Designing a minibinder against a Nitrosococcus FlgN family protein

The target, a FlgN family protein from Nitrosococcus or possibly one domain of it: MSAQVLINLLQEELSCLECLWQTLQDEHLALRQREVTDMEAAVNKKQDAMIRLEAVFQDHEERLRMSGLPSTPEGISAYVQASTSQEQGQLSTLWEQRQERLQQCRDQNQLNGSLINRNRHQVLRALTILSGQELKSAAYGPGGDLLPSASAPRSLLGRV

The starting design, a minibinder of 71 residues: SIEELEEMAEEIEEAMEAVEEALAELEAADDDDDDDDDEERHQAFERFLRELKFLSYAVEELLQLYRRFDD

The two are predicted to dock like this:
């Protein structure tokens, strides 16, 4: 029946969103710790979750169209609210959970973006310091002025 | 916003290019004089490049999610 089709789709979407949610939290932790191995794992897991989510959403849009059901959030919300079937309680719960998890993913993605920007600034600051150490080492080399002077990349020198 | 994230992605790419240039300059200046300070700097630049690479991937994924969630 049409209600059971939507229940099955919402369960699958919620499962994908929960997986994505977990990868976003793993990414958050990796960004906070600046552990490159953990960052690599988080990026790979998140990409896999996003590929699956996109495939599932695309498939579900087609399935909803073929079943004569709405595919927009507003349409699905209206369908769930107007439902008189005995599955209405399950539909309402699944729809609310799906929307809540989607919002959690949106919010976490925004937070992770802020951490990425902070980490970029920290790397640029460290590069500026390291380039300054290279200049100091060349100026004070053991043999006086026989050591070649290494130049810092110009694009990094003013990044603090 | 998507525009801010696109700018961040570009800035990360510029930083990666700058680190690659620093590595190339360090390698070109090394005439088999294995200074411990040069090796330590080389390893630091390589670590920073790897971190920037994964930040770049993370920004691209963040952009994909932003576009998906706005639709």
């Amino acid at each position: 029946m049409s209600a059971q089709v939507l229940i099955n789709l919402l369960q699958e979407e919620l499962s994908c969103l929960e997986c994505l949610w977990q990868t976003l939290q793993d990414e958050h932790l990796a960004l906070r710790q600046r552990e490159v191995t953990d960052m690599e794992a988080a990026v790979n897991k998140k990409q896999d979750a996003m590929i699956r989510l996109e495939a599932v959403f695309q498939d579900h849009e087609e399935r909803l169209r073929m079943s004569g059901l709405p595919s927009t959030p507003e349409g699905i919300s209206a369908y769930v609210q107007a439902s008189t079937s005995q599955e209405q309680g399950q539909l309402s719960t699944l729809w609310e959970q799906r929307q809540e998890r989607l919002q959690q993913c949106r919010d976490q993605n925004q937070l992770n973006g802020s951490l990425i920007n902070r980490n970029r600034h920290q790397v640029l600051r460290a590069l500026t310091i390291l380039s300054g150490q290279e200049l100091k080492s060349a100026a004070y080399g053991p043999g006086g002025d026989l050591l070649p002077s290494a130049s810092a990349p110009r694009s990094l020198l003013g990044r603090v | 916003s998507i525009e801010e994230l696109e700018e961040m992605a570009e800035e990360i790419e510029e930083a990666m290019e700058a680190v690659e240039e620093a590595l190339a300059e360090l390698e070109a200046a090394d005439d088999d004089d294995d200074d411990d300070d040069d090796e330590e700097r080389h390893q630091a630049f390589e670590r920073f490049l790897r971190e920037l690479k994964f930040l770049s991937y993370a920004v691209e994924e963040l952009l994909q999610l932003y576009r998906r969630f706005d639709d």

The site is mostly helical. The binder's second helix runs from target Leu127 and Leu130, past Val123 and Ile116, to Leu20, Met50 and Leu102, while its first helix lies against Ile116, Arg120 and Leu127. Charged target residues, including Arg34, Lys46 and Glu54, accompany this hydrophobic track. All structures and binding effects here are computed, and none is measured in a laboratory.

Each variant makes one substitution in the parent sequence, the best design up to that point.

1. Q: What does R50H do on the binder's second helix? A: Predicted binding is improved. Histidine touches target Val36 just as arginine did, while binder Glu61 gains target Val43 and binder Leu62 stops resting against target Asn109. These small changes do not clearly explain the gain. His50 joins the parent sequence.

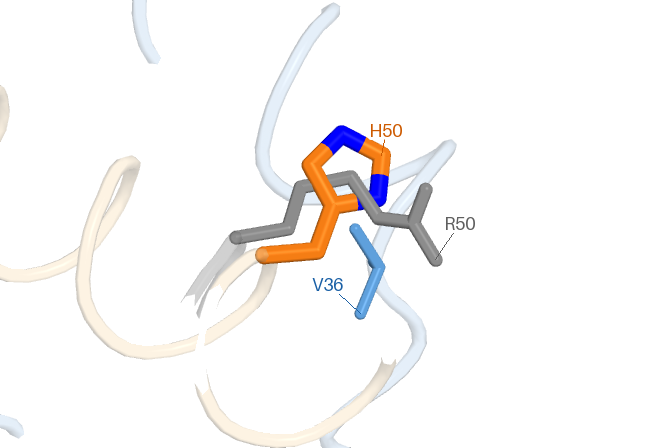
R50H beside target Val36, with the old side chain in gray, the new one in orange and target residues in blue. These views use one predicted model apiece and draw its polar contacts as dashes; the description keeps to bonds found in a majority of the models.

2. Q: How does L52M fare on the same helix? A: This variant is far less likely to bind, by the model. Leu52 sat against target Val123, but the binder now takes a different pose, with Met52 among target Leu24, Lys46, Met50, Cys105 and Asn109. Branched leucine may suit the original arrangement better than flexible methionine, and it stays.

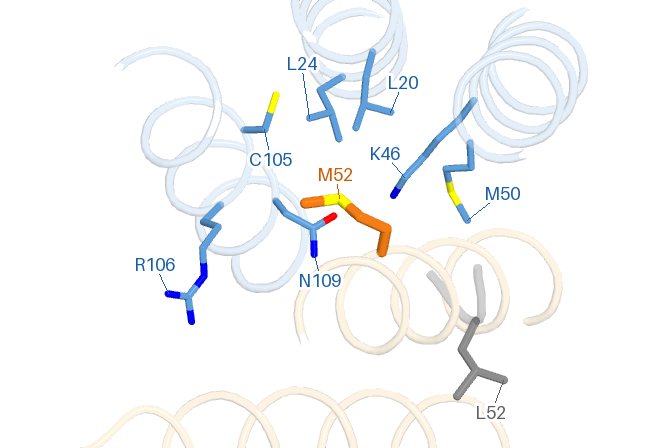
L52M with the old binder laid onto the new pose, near target Leu24, Lys46, Met50, Cys105 and Asn109.

3. Q: What follows from F69A, near the binder's C-terminus? A: Predicted binding is sharply reduced, and the binder can no longer be placed reliably. Phe69 lay against target Leu102, Cys105 and Arg106, with a backbone hydrogen bond to Arg106. Alanine probably leaves too little side chain to anchor this end, so Phe69 remains.

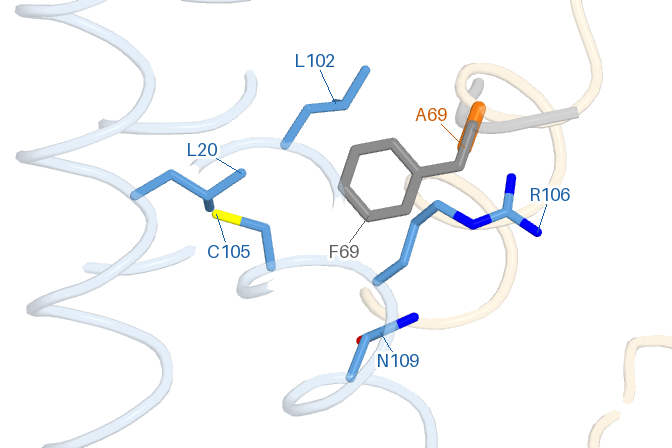
F69A laid onto the earlier design's pose, near target Leu102, Cys105 and Arg106.

4. Q: What about R41F, at the other end of the second helix? A: The model makes binding much less likely. Phenylalanine keeps arginine's contacts with target Leu130 and Glu134 and adds Pro153, while binder Glu61 loses target Val43. The contacts do not account for so large a drop. Arg41 is retained.

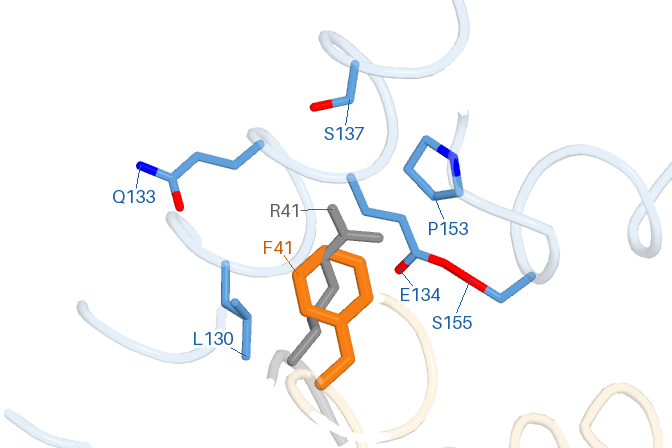
R41F with target Leu130, Glu134 and Pro153.

5. Q: How does the binder respond to R68F? A: It is more likely to bind, by the model. Arg68 touched target Phe57 and formed a salt bridge with target Glu54. Phenylalanine gives up the bridge but lies against Leu53, Glu54 and Phe57, and binder Gln64 now hydrogen-bonds to Glu54. The ring plausibly covers this hydrophobic patch while the acid finds another partner. The parent sequence now carries His50 and Phe68.

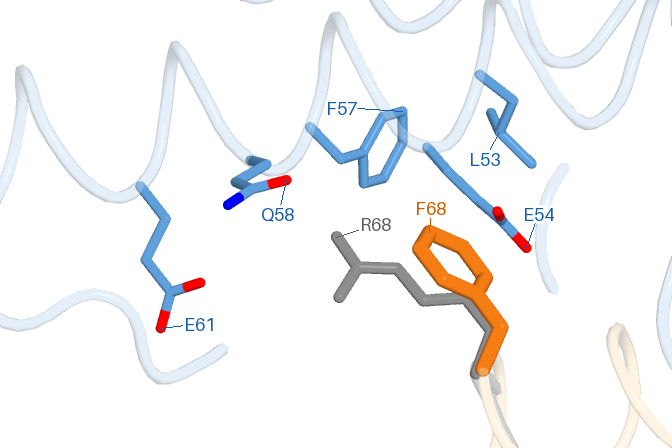
R68F with target Leu53, Glu54 and Phe57.

6. Q: Does D32E, in the binder's loop, matter? A: Predicted binding is essentially unchanged. Neither acid makes lasting contact with the target and the charge is the same, which probably explains the indifference. The parent sequence keeps Asp32.

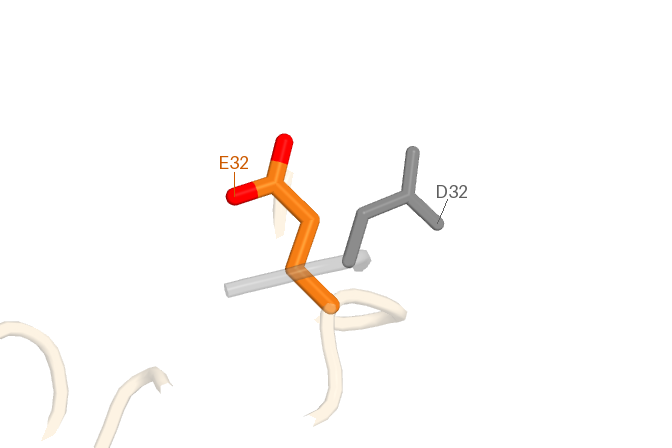
D32E, with no target residue close enough to draw.

7. Q: What happens with M8L on the first helix? A: Predicted binding falls steeply. Met8 reached target Ile116 and Asn117, whereas leucine meets Ile116 and Arg120 in a shifted pose. Binder Ile12 loses target Arg120, and binder Val19 and Phe45 lose target Leu127. Despite some new contacts, the shorter, branched side chain seems to seat the helix less well. Met8 stays.

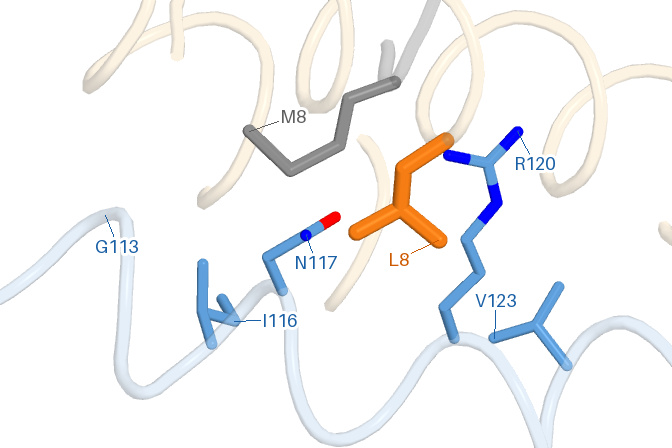
M8L with target Ile116, Asn117 and Arg120.

8. Q: What is the effect of A58M, midway along the second helix? A: Binding becomes less likely, by the model. Alanine touched only target Ile116, and methionine also reaches Leu31, Met39 and Val43. The extra bulk may crowd a spot where the helices approach closely, so more contact need not mean a better fit. The substitution is dropped.

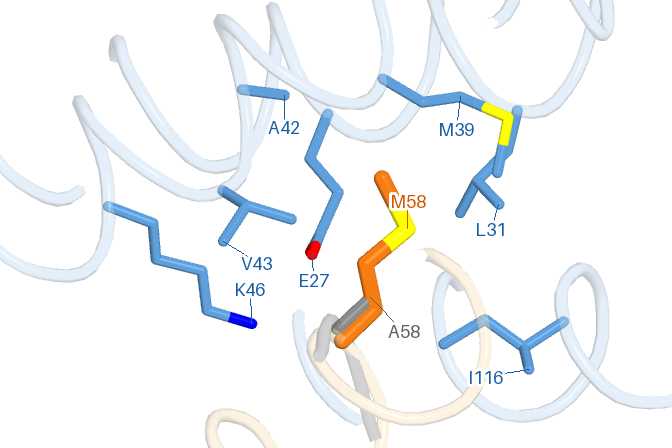
A58M among target Leu31, Met39, Val43 and Ile116.

9. Q: What does R41F do now that the parent sequence includes Phe68? A: Predicted binding stays about level. Here Arg41 touches target Leu130 and forms a salt bridge with Glu134, while phenylalanine lies against Leu130, Gln133 and Glu134. The contacts do not explain why the earlier penalty disappears, but the result suggests that a substitution's effect can depend on its background. Arg41 remains.

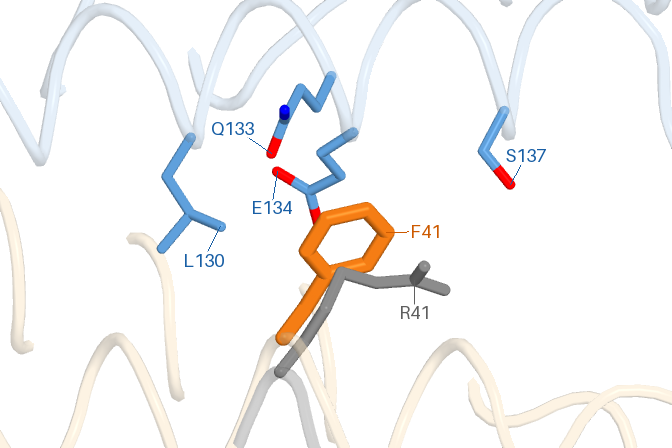
R41F with target Leu130, Gln133 and Glu134.

10. Q: How does E11T play out on the first helix? A: The variant is about as likely to bind as the parent sequence, by the model. Glutamate's salt bridge to target Arg120 becomes a hydrogen bond from threonine, which still rests against that arginine. A neutral polar partner appears sufficient, though with no gain Glu11 is kept.

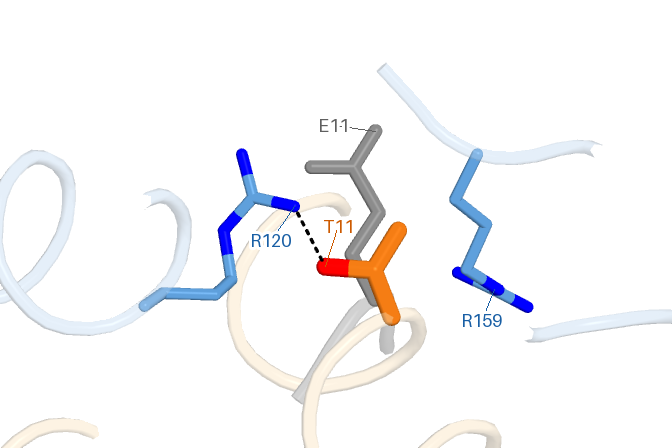
E11T with target Arg120 and Arg159.

11. Q: What comes of E51G on the second helix? A: Predicted binding is greatly reduced, with no dependable pose. Glu51 formed a salt bridge with target Arg34 and touched Val36 and Val123. Glycine removes that side chain and also tends to destabilize helices, so either effect could be responsible. Glu51 stays.

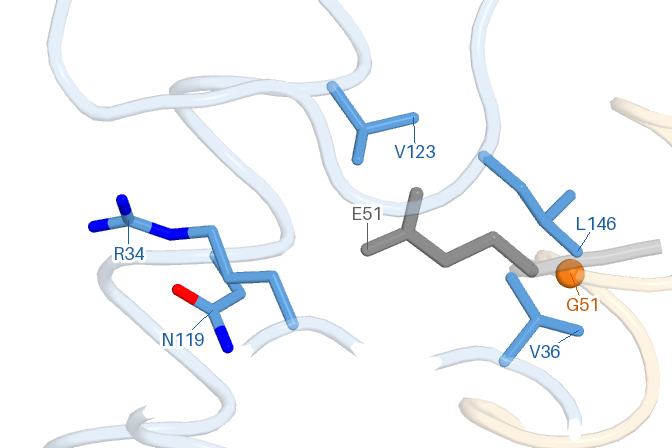
E51G with target Arg34, Val36 and Val123.

12. Q: And I12Q, on the first helix? A: The binder is far less likely to bind, and the model cannot settle on a placement. Ile12 leaned against target Arg120, whose long side chain has a nonpolar stretch. Polar glutamine may suit that surface poorly or disturb the binder's own core. Ile12 is retained.

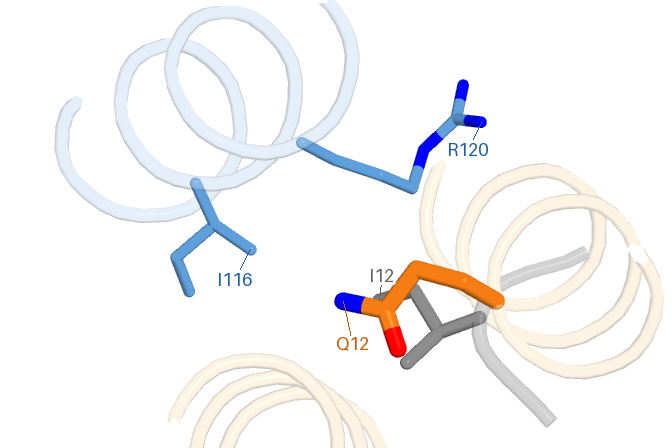
I12Q with target Ile116 and Arg120.

13. Q: How does R41M compare with the parent sequence? A: Predicted binding hardly moves. Methionine touches target Leu130 and Glu134 without arginine's salt bridge. Together with the second R41F result, this suggests that the bridge is dispensable in this background. The parent sequence is left as it is.

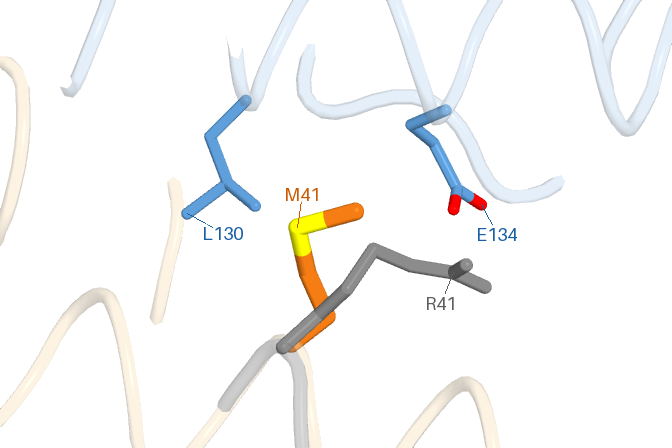
R41M with target Leu130 and Glu134.

14. Q: What does V59D bring to the second helix? A: A large reduction in predicted binding, and no trustworthy pose. Val59 sat against target Ile116. Aspartate would put a charge next to that hydrophobic side chain, probably at a high cost in lost hydration. Val59 stays.

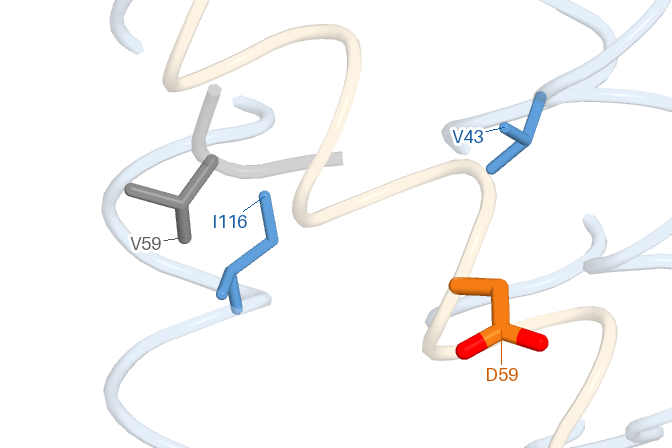
V59D laid onto the earlier design's pose, near target Val43 and Ile116.

15. Q: What is the result of L65H, farther along that helix? A: By the model, binding is much less likely. Leu65 nestled among target Leu20, Met50 and Asn109, but histidine keeps only Met50. The pose shifts, binder Phe69 takes over leucine's partners, and binder Met8 and Val59 lose target Ile116. The polar ring seems ill suited to this largely nonpolar spot, so Leu65 remains.

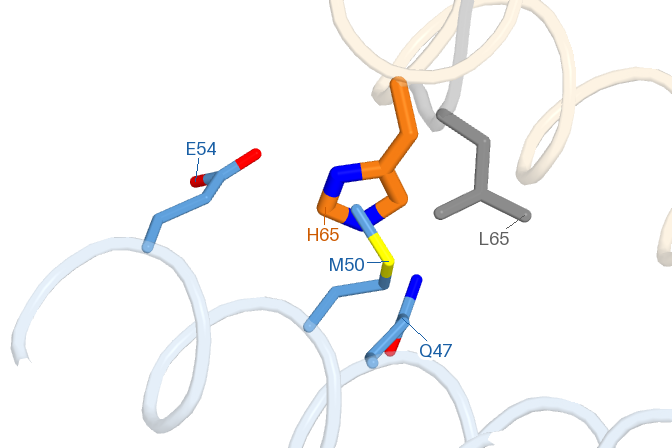
L65H with the old binder laid onto the new pose, near target Gln47, Met50 and Glu54.

16. Q: How does V59Q fare? A: Predicted binding is again heavily reduced, and the binder's position is uncertain. Glutamine is neutral, so charge alone cannot explain both results here. The likelier reading is that target Ile116 needs a compact nonpolar neighbor such as valine, which is kept.

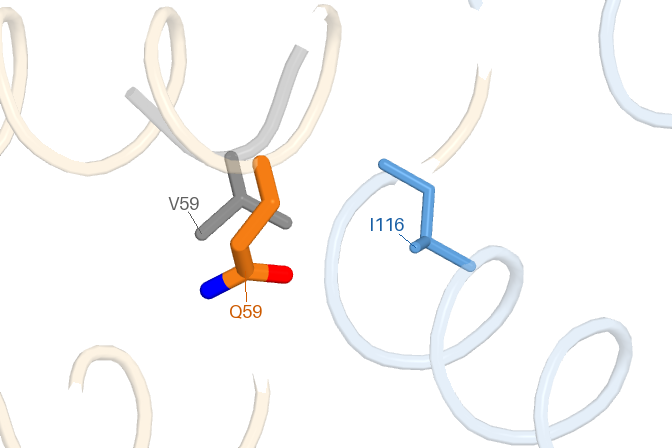
V59Q beside target Ile116.

17. Q: What changes with F48Y on the second helix? A: Predicted binding is much the same. Tyrosine preserves phenylalanine's contacts with target Val123, Ala126 and Leu127 and adds Leu130. The shared ring probably does the work, with room for a hydroxyl. Phe48 stays in the parent sequence.

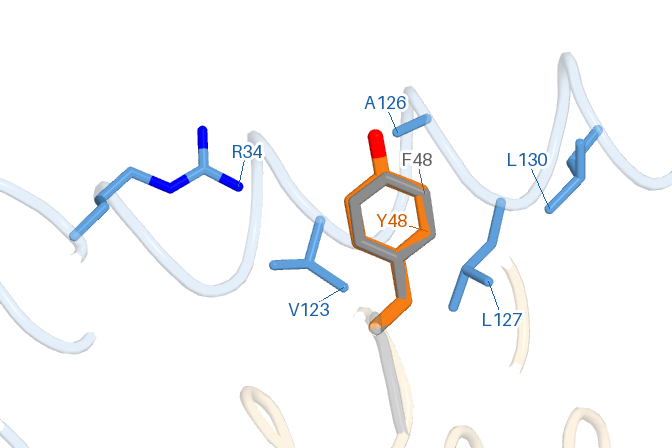
F48Y with target Val123, Ala126, Leu127 and Leu130.

18. Q: Does E14K, a charge reversal on the first helix, make a difference? A: The model finds binding about equally likely. Neither glutamate nor lysine holds a steady contact with the target, so the sign of the charge seems unimportant here. The substitution is not carried forward.

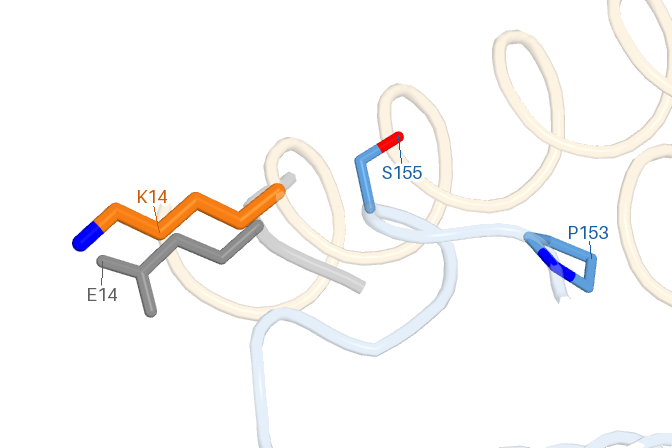
E14K with target Pro153 and Ser155.

19. Q: What about E14A at the same position? A: Predicted binding is effectively unchanged. Alanine, like glutamate, makes no persistent target contact, consistent with a position outside the working interface. Glu14 remains.

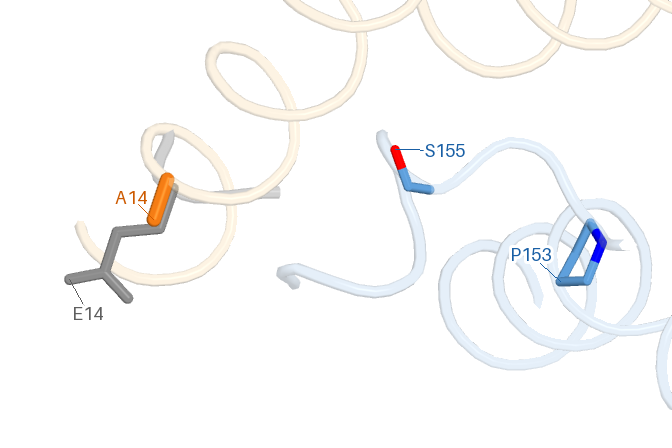
E14A with target Pro153 and Ser155.

The best design overall carries R50H and R68F. Its modelled interface is confident, and it is predicted to be far more likely to bind than the starting design.

Its sequence is: SIEELEEMAEEIEEAMEAVEEALAELEAADDDDDDDDDEERHQAFERFLHELKFLSYAVEELLQLYRFFDD

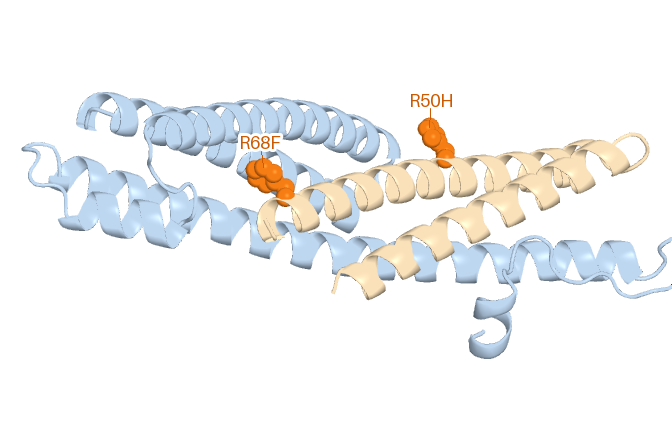
The whole final complex, with the target in pale blue, the binder in pale orange and the side chains that differ from the start as orange spheres.

For this target, the predictions favor a long helix with well-fitted nonpolar side chains. On the binder, that means an aromatic ring at position 48, Leu52 against target Val123, small Ala58 and compact Val59 against target Ile116, and Leu65 against target Leu20 and Met50. At the helix's end, they favor Phe68 by target Leu53 and Phe57, and Phe69 by target Leu102 and Cys105. Binder Met8 and Ile12 support the interface from the first helix, Glu51 pairs with target Arg34, and histidine is preferred to arginine at binder position 50, for unclear reasons.

Binder positions 11, 14 and 32 tolerate the substitutions tried, as does 41 once Phe68 is present. The predictions argue against polar residues at 12, 59 and 65, extra bulk at 58, and stripping the side chains from 51 or 69. Even exchanging leucine and methionine at 8 or 52 is costly in the model, so shape appears to matter along with hydrophobicity.